Substitutions in a nanobody directed at a GyrI-like domain

A phenylalanine stands among tryptophan, tyrosine and isoleucine side chains on a helical stretch of the target, a GyrI-like domain-containing protein from Campylobacterales. The binder modelled against this protein was a nanobody (VHH) of 122 residues. All structures and binding effects described here were predicted by computation, and none was measured in a laboratory.

Target sequence: MRYEKVNLSEKLIVGVKDRTSSLLESEYEEAKIPMLWRTYFQSSILSPIPDECENSPAYALYYEYEDGMSAEYSVLVGTEVSQTKNIKNEYEHTKIQKGEYLRFDASGPLPETVIKLWQDIWKFFEQNKEYERVFRSDFEVYSGEEDVSIYIGIKEV

Starting nanobody: QVQLQESGGGLVQAGGSLRLSCAASGRTVSTLDMGWFRQAPGKEREFVAAVNGNNGYTYNADSVKGRFTISRDNAKNTVSLQMNSLKPEDTAVYYCAAKDKSVSGGRSKSYWGQGTQVTVSS

Folding the sequences together gives this model.
């Protein structure tokens, strides 16, 4: 599996948030993430986000993990902003933490490509002895073509 | 400038089907977040379905899950809504909407079509 180790500066992300779990996401009628993308589209078209960075991709952030992927976590769907002081009431914010990440890239039809990429990443960390996940913030980046990138926060063991 | 033109509305009996189409000009649909909204008389406009331009995911309102399917055709530069098992409560004006997040445009703008009437008779 190909990956690149990258060091990121902090990024401020504004969007719509919910809490979920892998159990809820495995159950069609209980899944929150599809609803969150719907809410993001509806809200952002009706109420543009102030201070949005020019050419920002769409982000899906996973953070506030209770116990890794085995318990609840927060998801925010949104965009990068230059400041958060003008946030409208319907939006929430978080940040991509400064630090080291592994970036995993894939190309192909969505959503199948992003689903498979996550599965390959989970398998990678089961077998990998060099890096440990930190579970602060992990995120998906969509730049408008068939390319998707997933960033996993890590530290070297 | 993005322009959106809906077509495919009409009168249909309950249980029937219709396919709505939204033709876009000025931008490719693959770079737009696009969706359908509807407004029944005396009600607020509500979300029906969307396709996200960035990840290709589709989303449906709960009221239409399993009955409506949104799809994107890049070659025709259209977004379509297949509406099956129609009910009288689906009667509304259906609007195509888009959000332009194109890198070349550098702005987030909202665009609306003029709407197409769907009437479901019992």
């Amino acid at each position: 599996m190909r990956y690149e180790k990258v060091n990121l500066s902090e990024k401020l992300i504004v969007g719509v948030k919910d809490r979920t779990s892998s159990l809820l996401e495995s159950e069609y009628e209980e899944a929150k993430i599809p609803m969150l993308w719907r809410t993001y589209f509806q809200s952002s078209i009706l109420s543009p986000i102030p201070d949005e960075c020019e050419n920002s991709p769409a982000y899906a952030l996973y953070y506030e993990y209770e116990d890794g992927m085995s318990a609840e976590y927060s998801v925010l769907v949104g965009t990068e902003v230059s400041q958060t002081k003008n946030i409208k009431n319907e939006y929430e914010h978080t940040k991509i933490q400064k630090g080291e990440y592994l970036r995993f890239d894939a190309s192909g039809p969505l959503p199948e490509t992003v689903i498979k990429l996550w599965q390959d990443i989970w398998k990678f960390f089961e077998q990998n002895k060099e890096y440990e996940r930190v579970f602060r913030s992990d995120f998906e980046v969509y730049s408008g073509e068939e390319d998707v990138s997933i960033y996993i926060g890590i530290k070297e063991v | 400038q993005v322009q959106l033109q809906e077509s495919g509305g009409g009168l249909v009996q309950a249980g029937g089907s219709l396919r709505l189409s939204c033709a876009a000009s000025g931008r490719t649909v693959s770079t737009l977040d696009m969706g359908w909204f509807r407004q029944a008389p005396g009600k607020e406009r509500e979300f029906v379905a969307a396709v996200n331009g960035n990840n290709g995911y589709t989303y449906n309102a709960d009221s239409v899950k399993g009955r409506f399917t949104i799809s994107r055709d890049n070659a025709k530069n259209t977004v379509s809504l297949q509406m099956n098992s129609l009910k009288p409560e689906d009667t509304a004006v259906y609007y195509c909407a888009a959000k332009d997040k194109s890198v070349s445009g550098g702005r987030s703008k909202s665009y609306w079509g003029q709407g197409t009437q769907v009437t479901v008779s019992s």

Residues are numbered sequentially along each chain, not by an antibody convention. Each mutant was made from, and compared with, the best design up to that point, called the parent.

1. The S102H mutant showed neither gain nor loss in predicted binding. Position 102 lay in CDR3, the third of the nanobody's binding loops. Neither the starting design nor the mutant could be placed reliably on the target, so there were no contacts to compare. The starting design remained the parent.

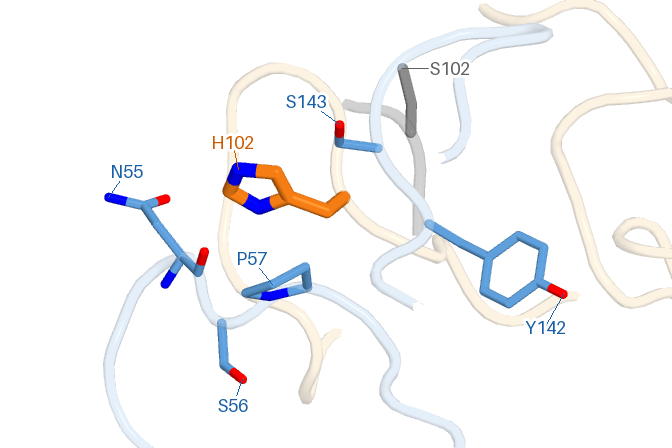
S102H near target N55, S56, P57, Y142 and S143, with the old binder laid onto the new pose, the old side chain gray, the new one orange and target residues blue. These views use one predicted model apiece and draw its polar contacts as dashes; a bond that most other predictions lack is treated as absent in the text.

2. K109R/S110N gave a better predicted binder and became the parent. The nanobody now took up a defined position, in which CDR3 residue R109 formed a salt bridge with target E52 and its neighbour N110 rested against target I45. A charge pair beside a packing contact may have helped to locate the loop, although the share of each substitution could not be separated.

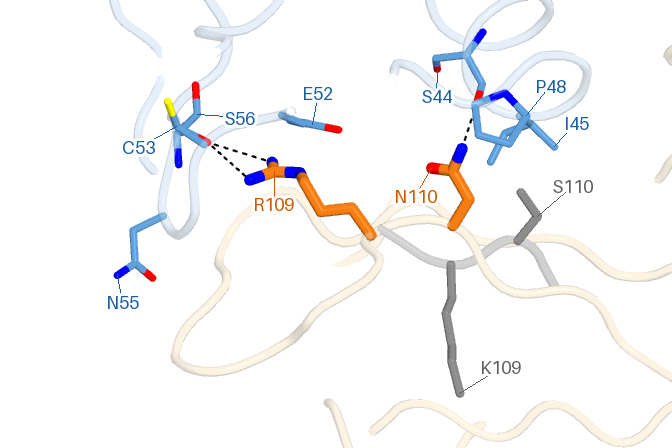
K109R/S110N with target S44, I45, P48, E52 and S56.

3. Carrying R109Q, the nanobody was about unchanged in predicted binding, and the parent was retained. Neutral glutamine gave up the salt bridge to target E52 and found no lasting partner, while binder K101 gained a hydrogen bond to the backbone of target S56. Either the salt bridge contributed little or the new bond made up for it.

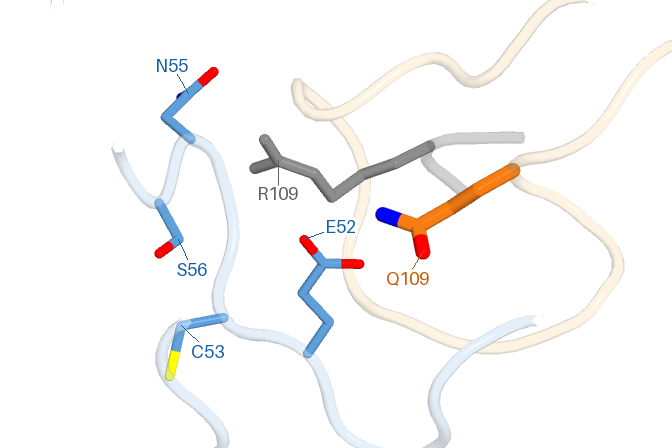
R109Q with target E52, C53, N55 and S56.

4. The G105T mutant brought no computed gain or loss and was set aside. The CDR3 glycine had made no persistent contact, and threonine only grazed target N55. The nanobody nevertheless shifted, bringing its own N55 against target P111. Binder K99 exchanged a salt bridge with target E52 for packing on the helical phenylalanine, F41, and a hydrogen bond to S44. These changes apparently balanced.

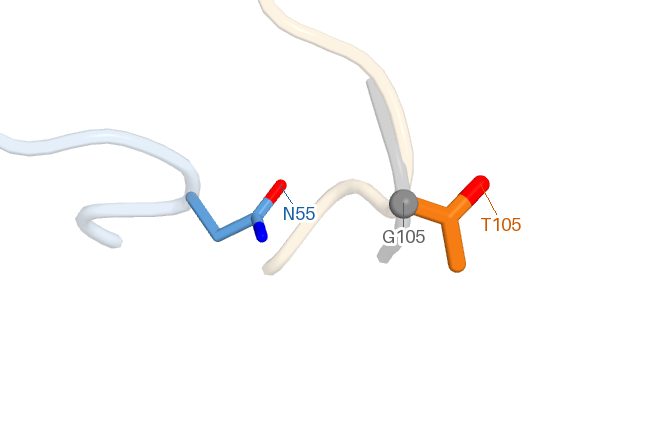
G105T beside target N55, with the old binder laid onto the new pose.

5. N52Q made a better binder in the prediction and was carried forward. In CDR2, asparagine had made no stable contact, and glutamine, longer by a methylene group, merely brushed target W37. The pose moved, however, so that binder T31 met target E145, binder N54 met target L110, and binder K99 left target E52 for F41. The benefit probably came from this reseating more than from the glutamine's own slight contact.

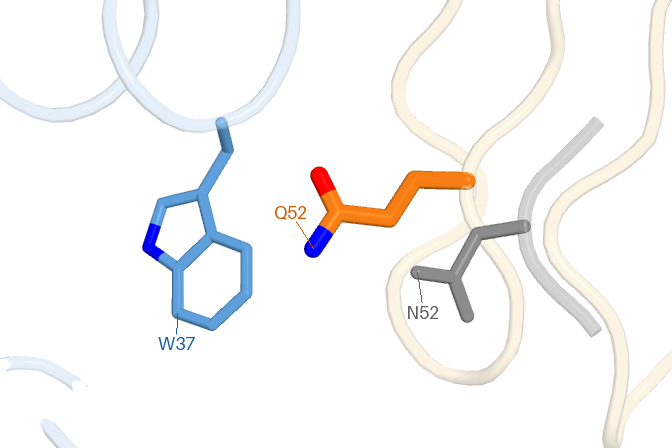
N52Q beside target W37.

6. With G35L/S104K, predicted binding was impaired, and the pair was discarded. In CDR1, leucine packed against target F41 and I45, where glycine had scarcely reached F41. In CDR3, lysine lay against target E54 but lacked the serine's hydrogen bond to its backbone. The nanobody shifted: its Q52, Y57 and Y59 gained contacts with target F41, L110 and W37, respectively, while its T31, F37 and N54 lost theirs with E145, F41 and L110. Leucine may have displaced framework residue F37 from the helix, though the lost hydrogen bond could also have mattered.

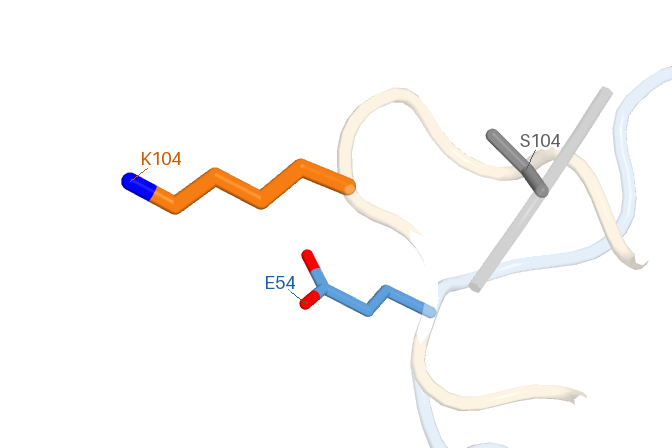
S104K beside target E54, with the old binder laid onto the new pose.

7. The Y57V mutant was predicted to bind about as well as the parent and was not adopted. Neither tyrosine nor valine held a contact with the target from this CDR2 position. In that pose, exchanging an aromatic ring for a small branched side chain evidently cost little.

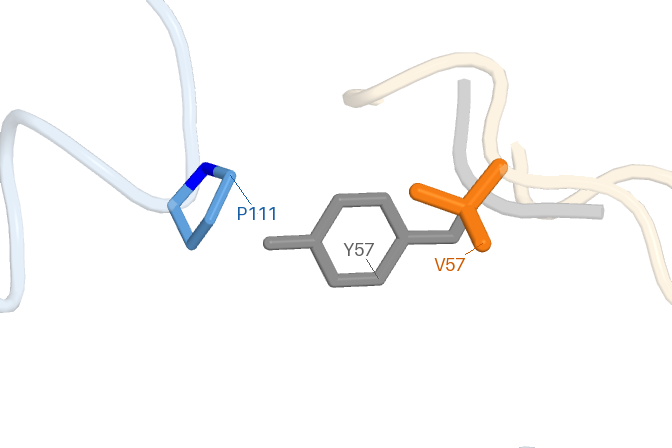
Y57V near target P111.

8. T31I/N110K gave a worse predicted binder and was dropped. In the parent, CDR1 residue T31 had packed against target E145, while N110 had touched target I45 and hydrogen-bonded to the backbone of S44. The mutant had no dependable pose. Isoleucine may have suited the acidic neighbour poorly, or the long, charged lysine may have failed to replace a compact amide; the double substitution did not distinguish these explanations.

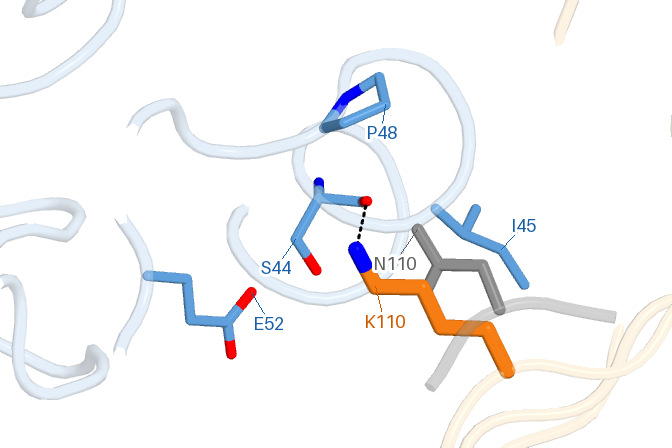
N110K with target S44, I45, P48 and E52.

9. Carrying K99R, the nanobody was essentially unchanged in modelled binding, so lysine stayed. This CDR3 lysine had lain against target Y40, F41 and I45 and donated a hydrogen bond to S44. Arginine packed on S44 and I45 and formed a salt bridge with target E52, while binder N54 lost touch with target L110. The added charge pair seemed only to repay the contacts surrendered.

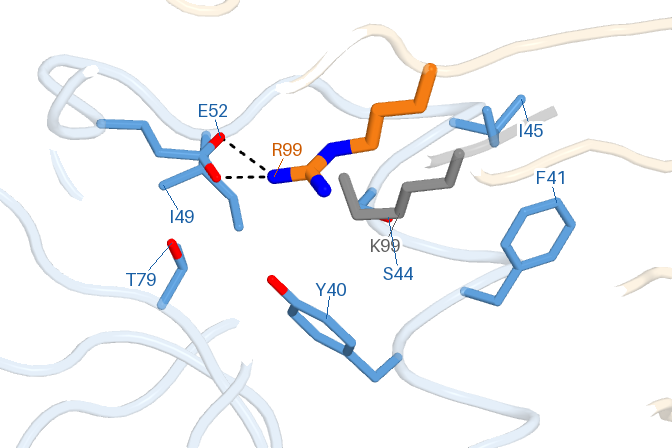
K99R among target Y40, F41, S44, I45 and E52.

10. The G35F mutant was predicted to bind far worse and was rejected. Glycine had sat just within reach of target F41, and with phenylalanine in its place no reliable complex emerged. Together with the earlier leucine mutant, this suggested that position 35 had to stay small to leave room for the target helix. A residue that makes almost no contact can still be hard to replace.

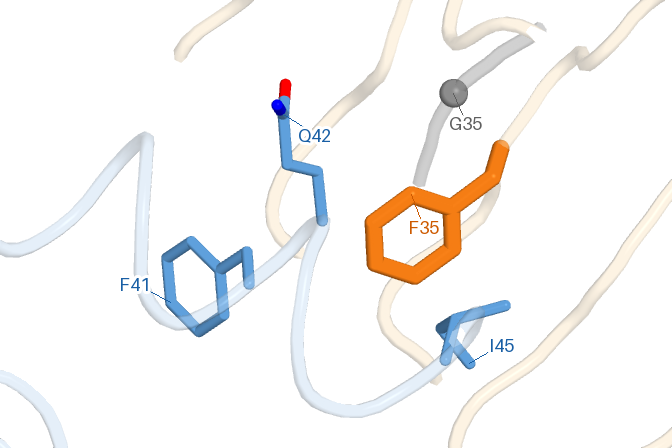
G35F with target F41, Q42 and I45.

11. A50W produced a worse binder by computation and was not kept. Both alanine and tryptophan packed against target F41 from CDR2, but in the mutant, binder R109 lost its salt bridge to target E52 and its hydrogen bond to the S56 backbone. The bulky indole gained no new partner and may have disturbed the fit as far away as CDR3.

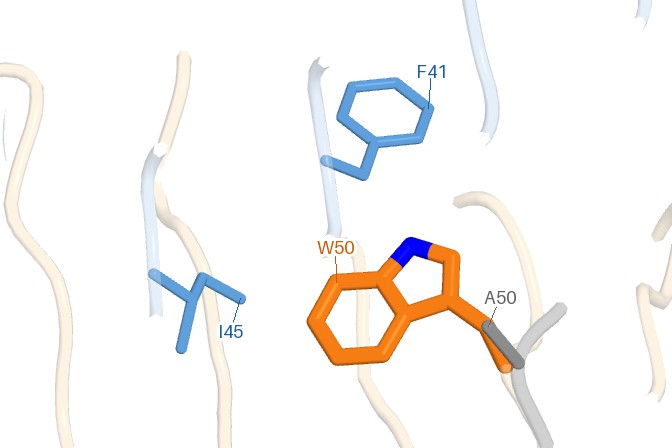
A50W with target F41 and I45.

12. With L32F/R109Y, predicted binding was severely impaired, and the parent stood. L32 in CDR1 had made no regular target contact, whereas R109 had paired with target E52 and hydrogen-bonded to T79 and the backbone of S56. The mutant could not be placed with confidence. Since glutamine had been tolerated at 109, loss of charge alone was an unlikely cause. An aromatic ring at either position may have crowded the interface or altered a loop.

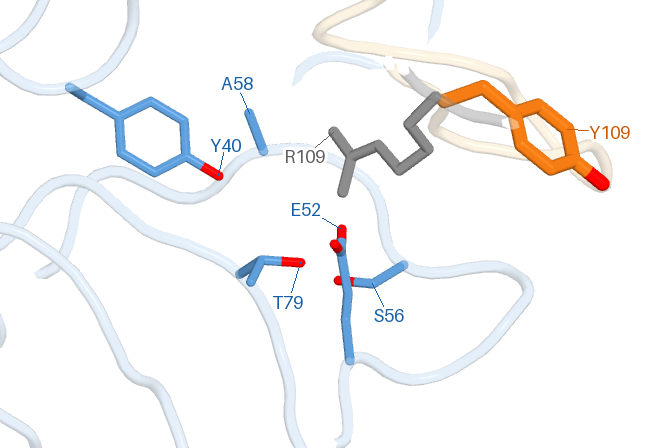
R109Y with target Y40, E52, S56, A58 and T79.

13. The A50D/N110L mutant showed no predicted advantage or penalty and was left behind. Aspartate packed on target F41 as alanine had. Leucine kept the contact with target I45 but could not make the asparagine's hydrogen bond to the S44 backbone, and binder A97 drew away from I45. Unless the substitutions offset each other, position 50 tolerated charge more readily than bulk, and the hydrogen bond from position 110 was dispensable.

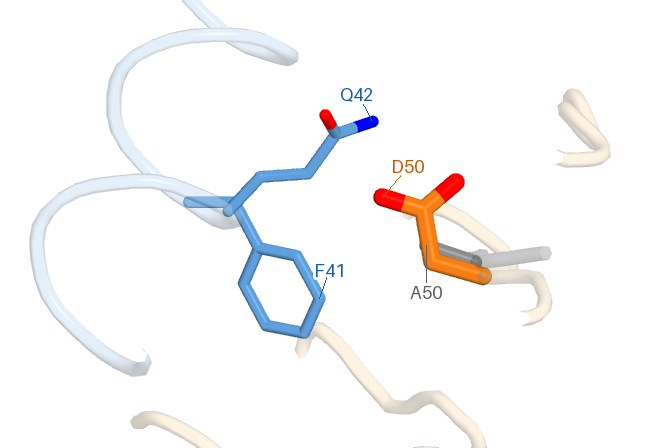
A50D with target F41 and Q42.

14. A98K gave a far worse predicted binder and was discarded. Alanine, at the base of CDR3, had only skimmed target I45, and the lysine mutant lacked a credible pose. So slight a contact did not explain so large a loss. A long, charged side chain may have fitted poorly beside the hydrophobic patch or within the nanobody itself.

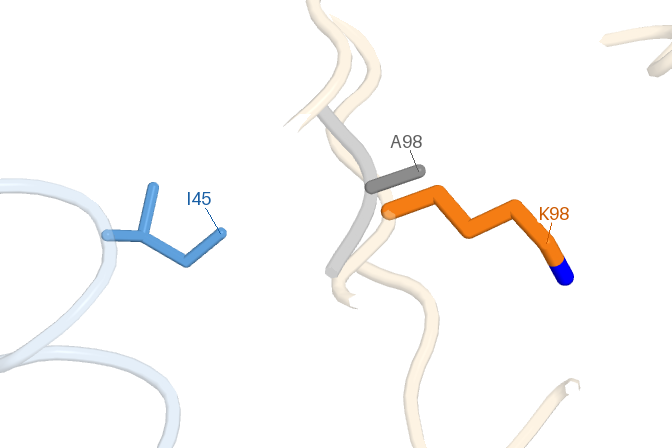
A98K beside target I45.

15. Carrying S102H, the nanobody was improved in predicted binding and became the parent. Serine had lightly touched target S143 and G144, whereas the larger imidazole ring packed against both and extended to E145. The same substitution had made no difference in the starting design. Its value presumably depended on CDR3 already being seated beside this target strand, which illustrates how the effect of a substitution can change with its background.

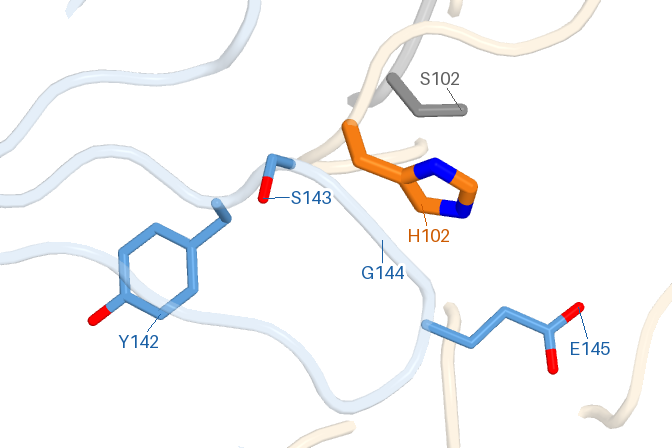
S102H with target Y142, S143, G144 and E145.

16. The K101I/R109H mutant was predicted to bind better and was kept. Isoleucine preserved the lysine's packing on target W37, A58 and Y142 and its main-chain hydrogen bond with A58; a nonpolar side chain plausibly suited these largely aromatic surroundings better. Histidine gave up the arginine's links to target E52 and T79, but kept the bond to the S56 backbone and packed against that residue. Elsewhere, binder Y57 gained a hydrogen bond to target R38, and binder H102 added packing on Y142 and a bond to the G144 backbone. Binder R27 lost a salt bridge with target E145. Neither substitution was tested alone, so the credit belonged to the pair.

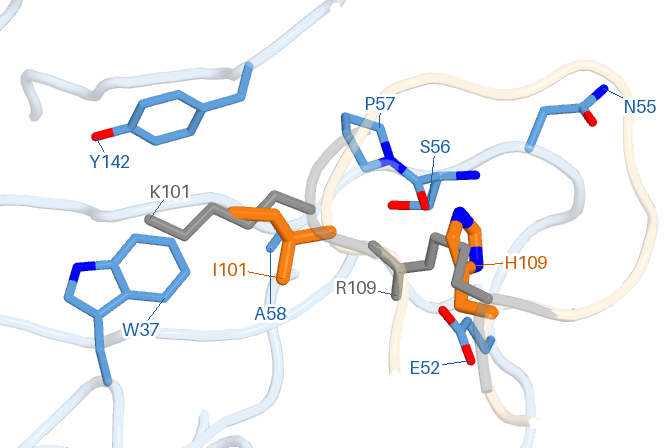
K101I/R109H with target W37, E52, S56, A58 and Y142.

17. D33Y/S104T made a far worse binder in the model and was rejected. In CDR1, tyrosine kept the aspartate's contact with target F41 and also reached W37, while threonine at 104, like serine, hardly met target N55. Binder Q52 and Y57, however, lost their hydrogen bonds to target R38, and Y57 no longer packed against it. The large ring at 33 may have pushed CDR2 away from this arginine, although an effect of the threonine could not be excluded.

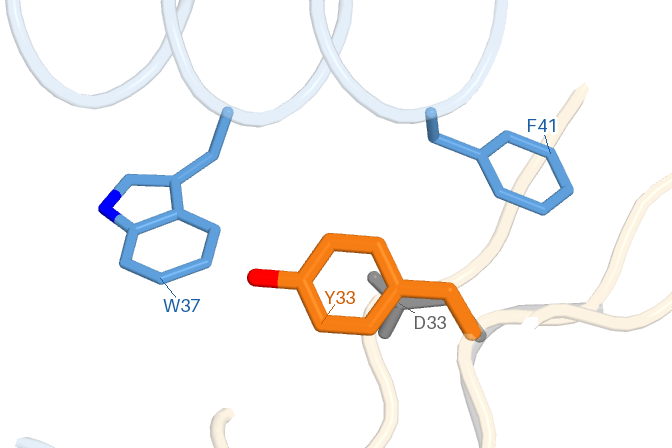
D33Y with target W37 and F41.

18. With Y59S, predicted binding was impaired, and tyrosine was retained. The CDR2 tyrosine had spanned target R38 and Q42, whereas serine reached only R38. Binder N54 gained a contact with target Y142, but Q52 and Y57 again lost their hold on target R38. The ring at 59 probably helped to keep that arginine and its partners aligned.

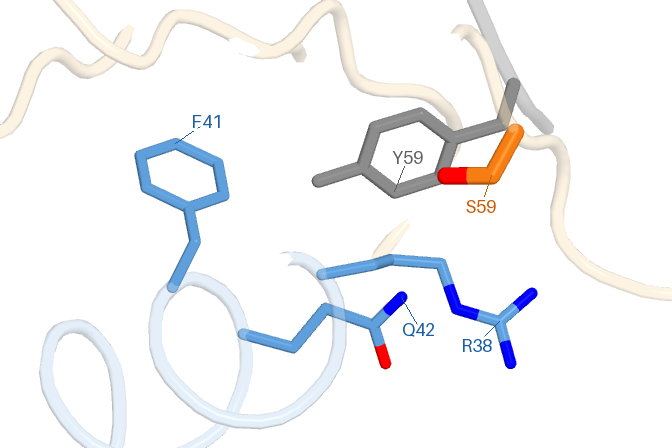
Y59S with target R38, F41 and Q42.

The best design overall was mutant 16, which differed from the start by N52Q/K101I/S102H/K109H/S110N. It was predicted to bind far better than the starting nanobody, and its interface was modelled with confidence.

Final nanobody: QVQLQESGGGLVQAGGSLRLSCAASGRTVSTLDMGWFRQAPGKEREFVAAVQGNNGYTYNADSVKGRFTISRDNAKNTVSLQMNSLKPEDTAVYYCAAKDIHVSGGRSHNYWGQGTQVTVSS

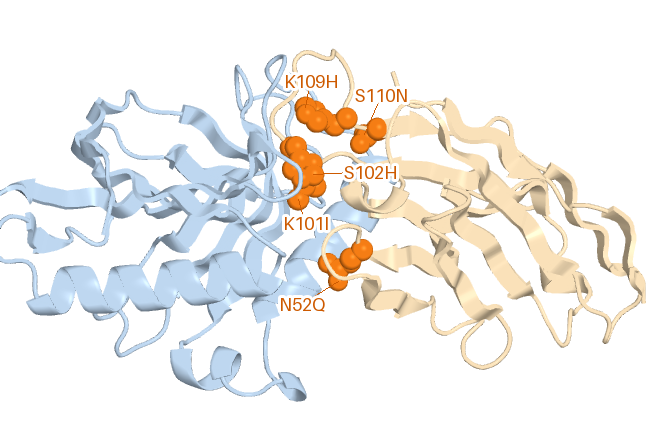
The whole final complex, with the target pale blue, the binder pale orange and the side chains that differ from the start shown as orange spheres.

The predictions favoured a binder that enclosed the target's hydrophobic helical patch of F41, I45 and L46 without crowding it. Framework residues F37, R45 and W112 shared this surface with binder D33, A50, A97, K99 and N110. The preferred residues were glycine at 35, alanine at 98 and a small side chain at 50. Either lysine or arginine served at 99, and asparagine or leucine could pack on target I45 from position 110.

Along the target's strands and loops, the favoured CDR3 placed nonpolar I101 against W37, A58 and Y142, H102 against Y142, G144 and E145, and H109 against S56. Main-chain hydrogen bonds joined binder I101 to target A58 and binder V103 to target Y142. In CDR2, the models favoured hydrogen-bonding side chains at 52 and 57 around target R38, supported by tyrosine at 59, although Y57 had been replaceable before it engaged that arginine. Salt bridges to target E52 appeared optional. The predictions argued against bulk at 35 or 50, lysine at 98 and loss of the ring at 59. Less certainly, because each came with a second substitution, they also disfavoured isoleucine at 31, phenylalanine at 32, tyrosine at 33 or 109, and lysine at 110.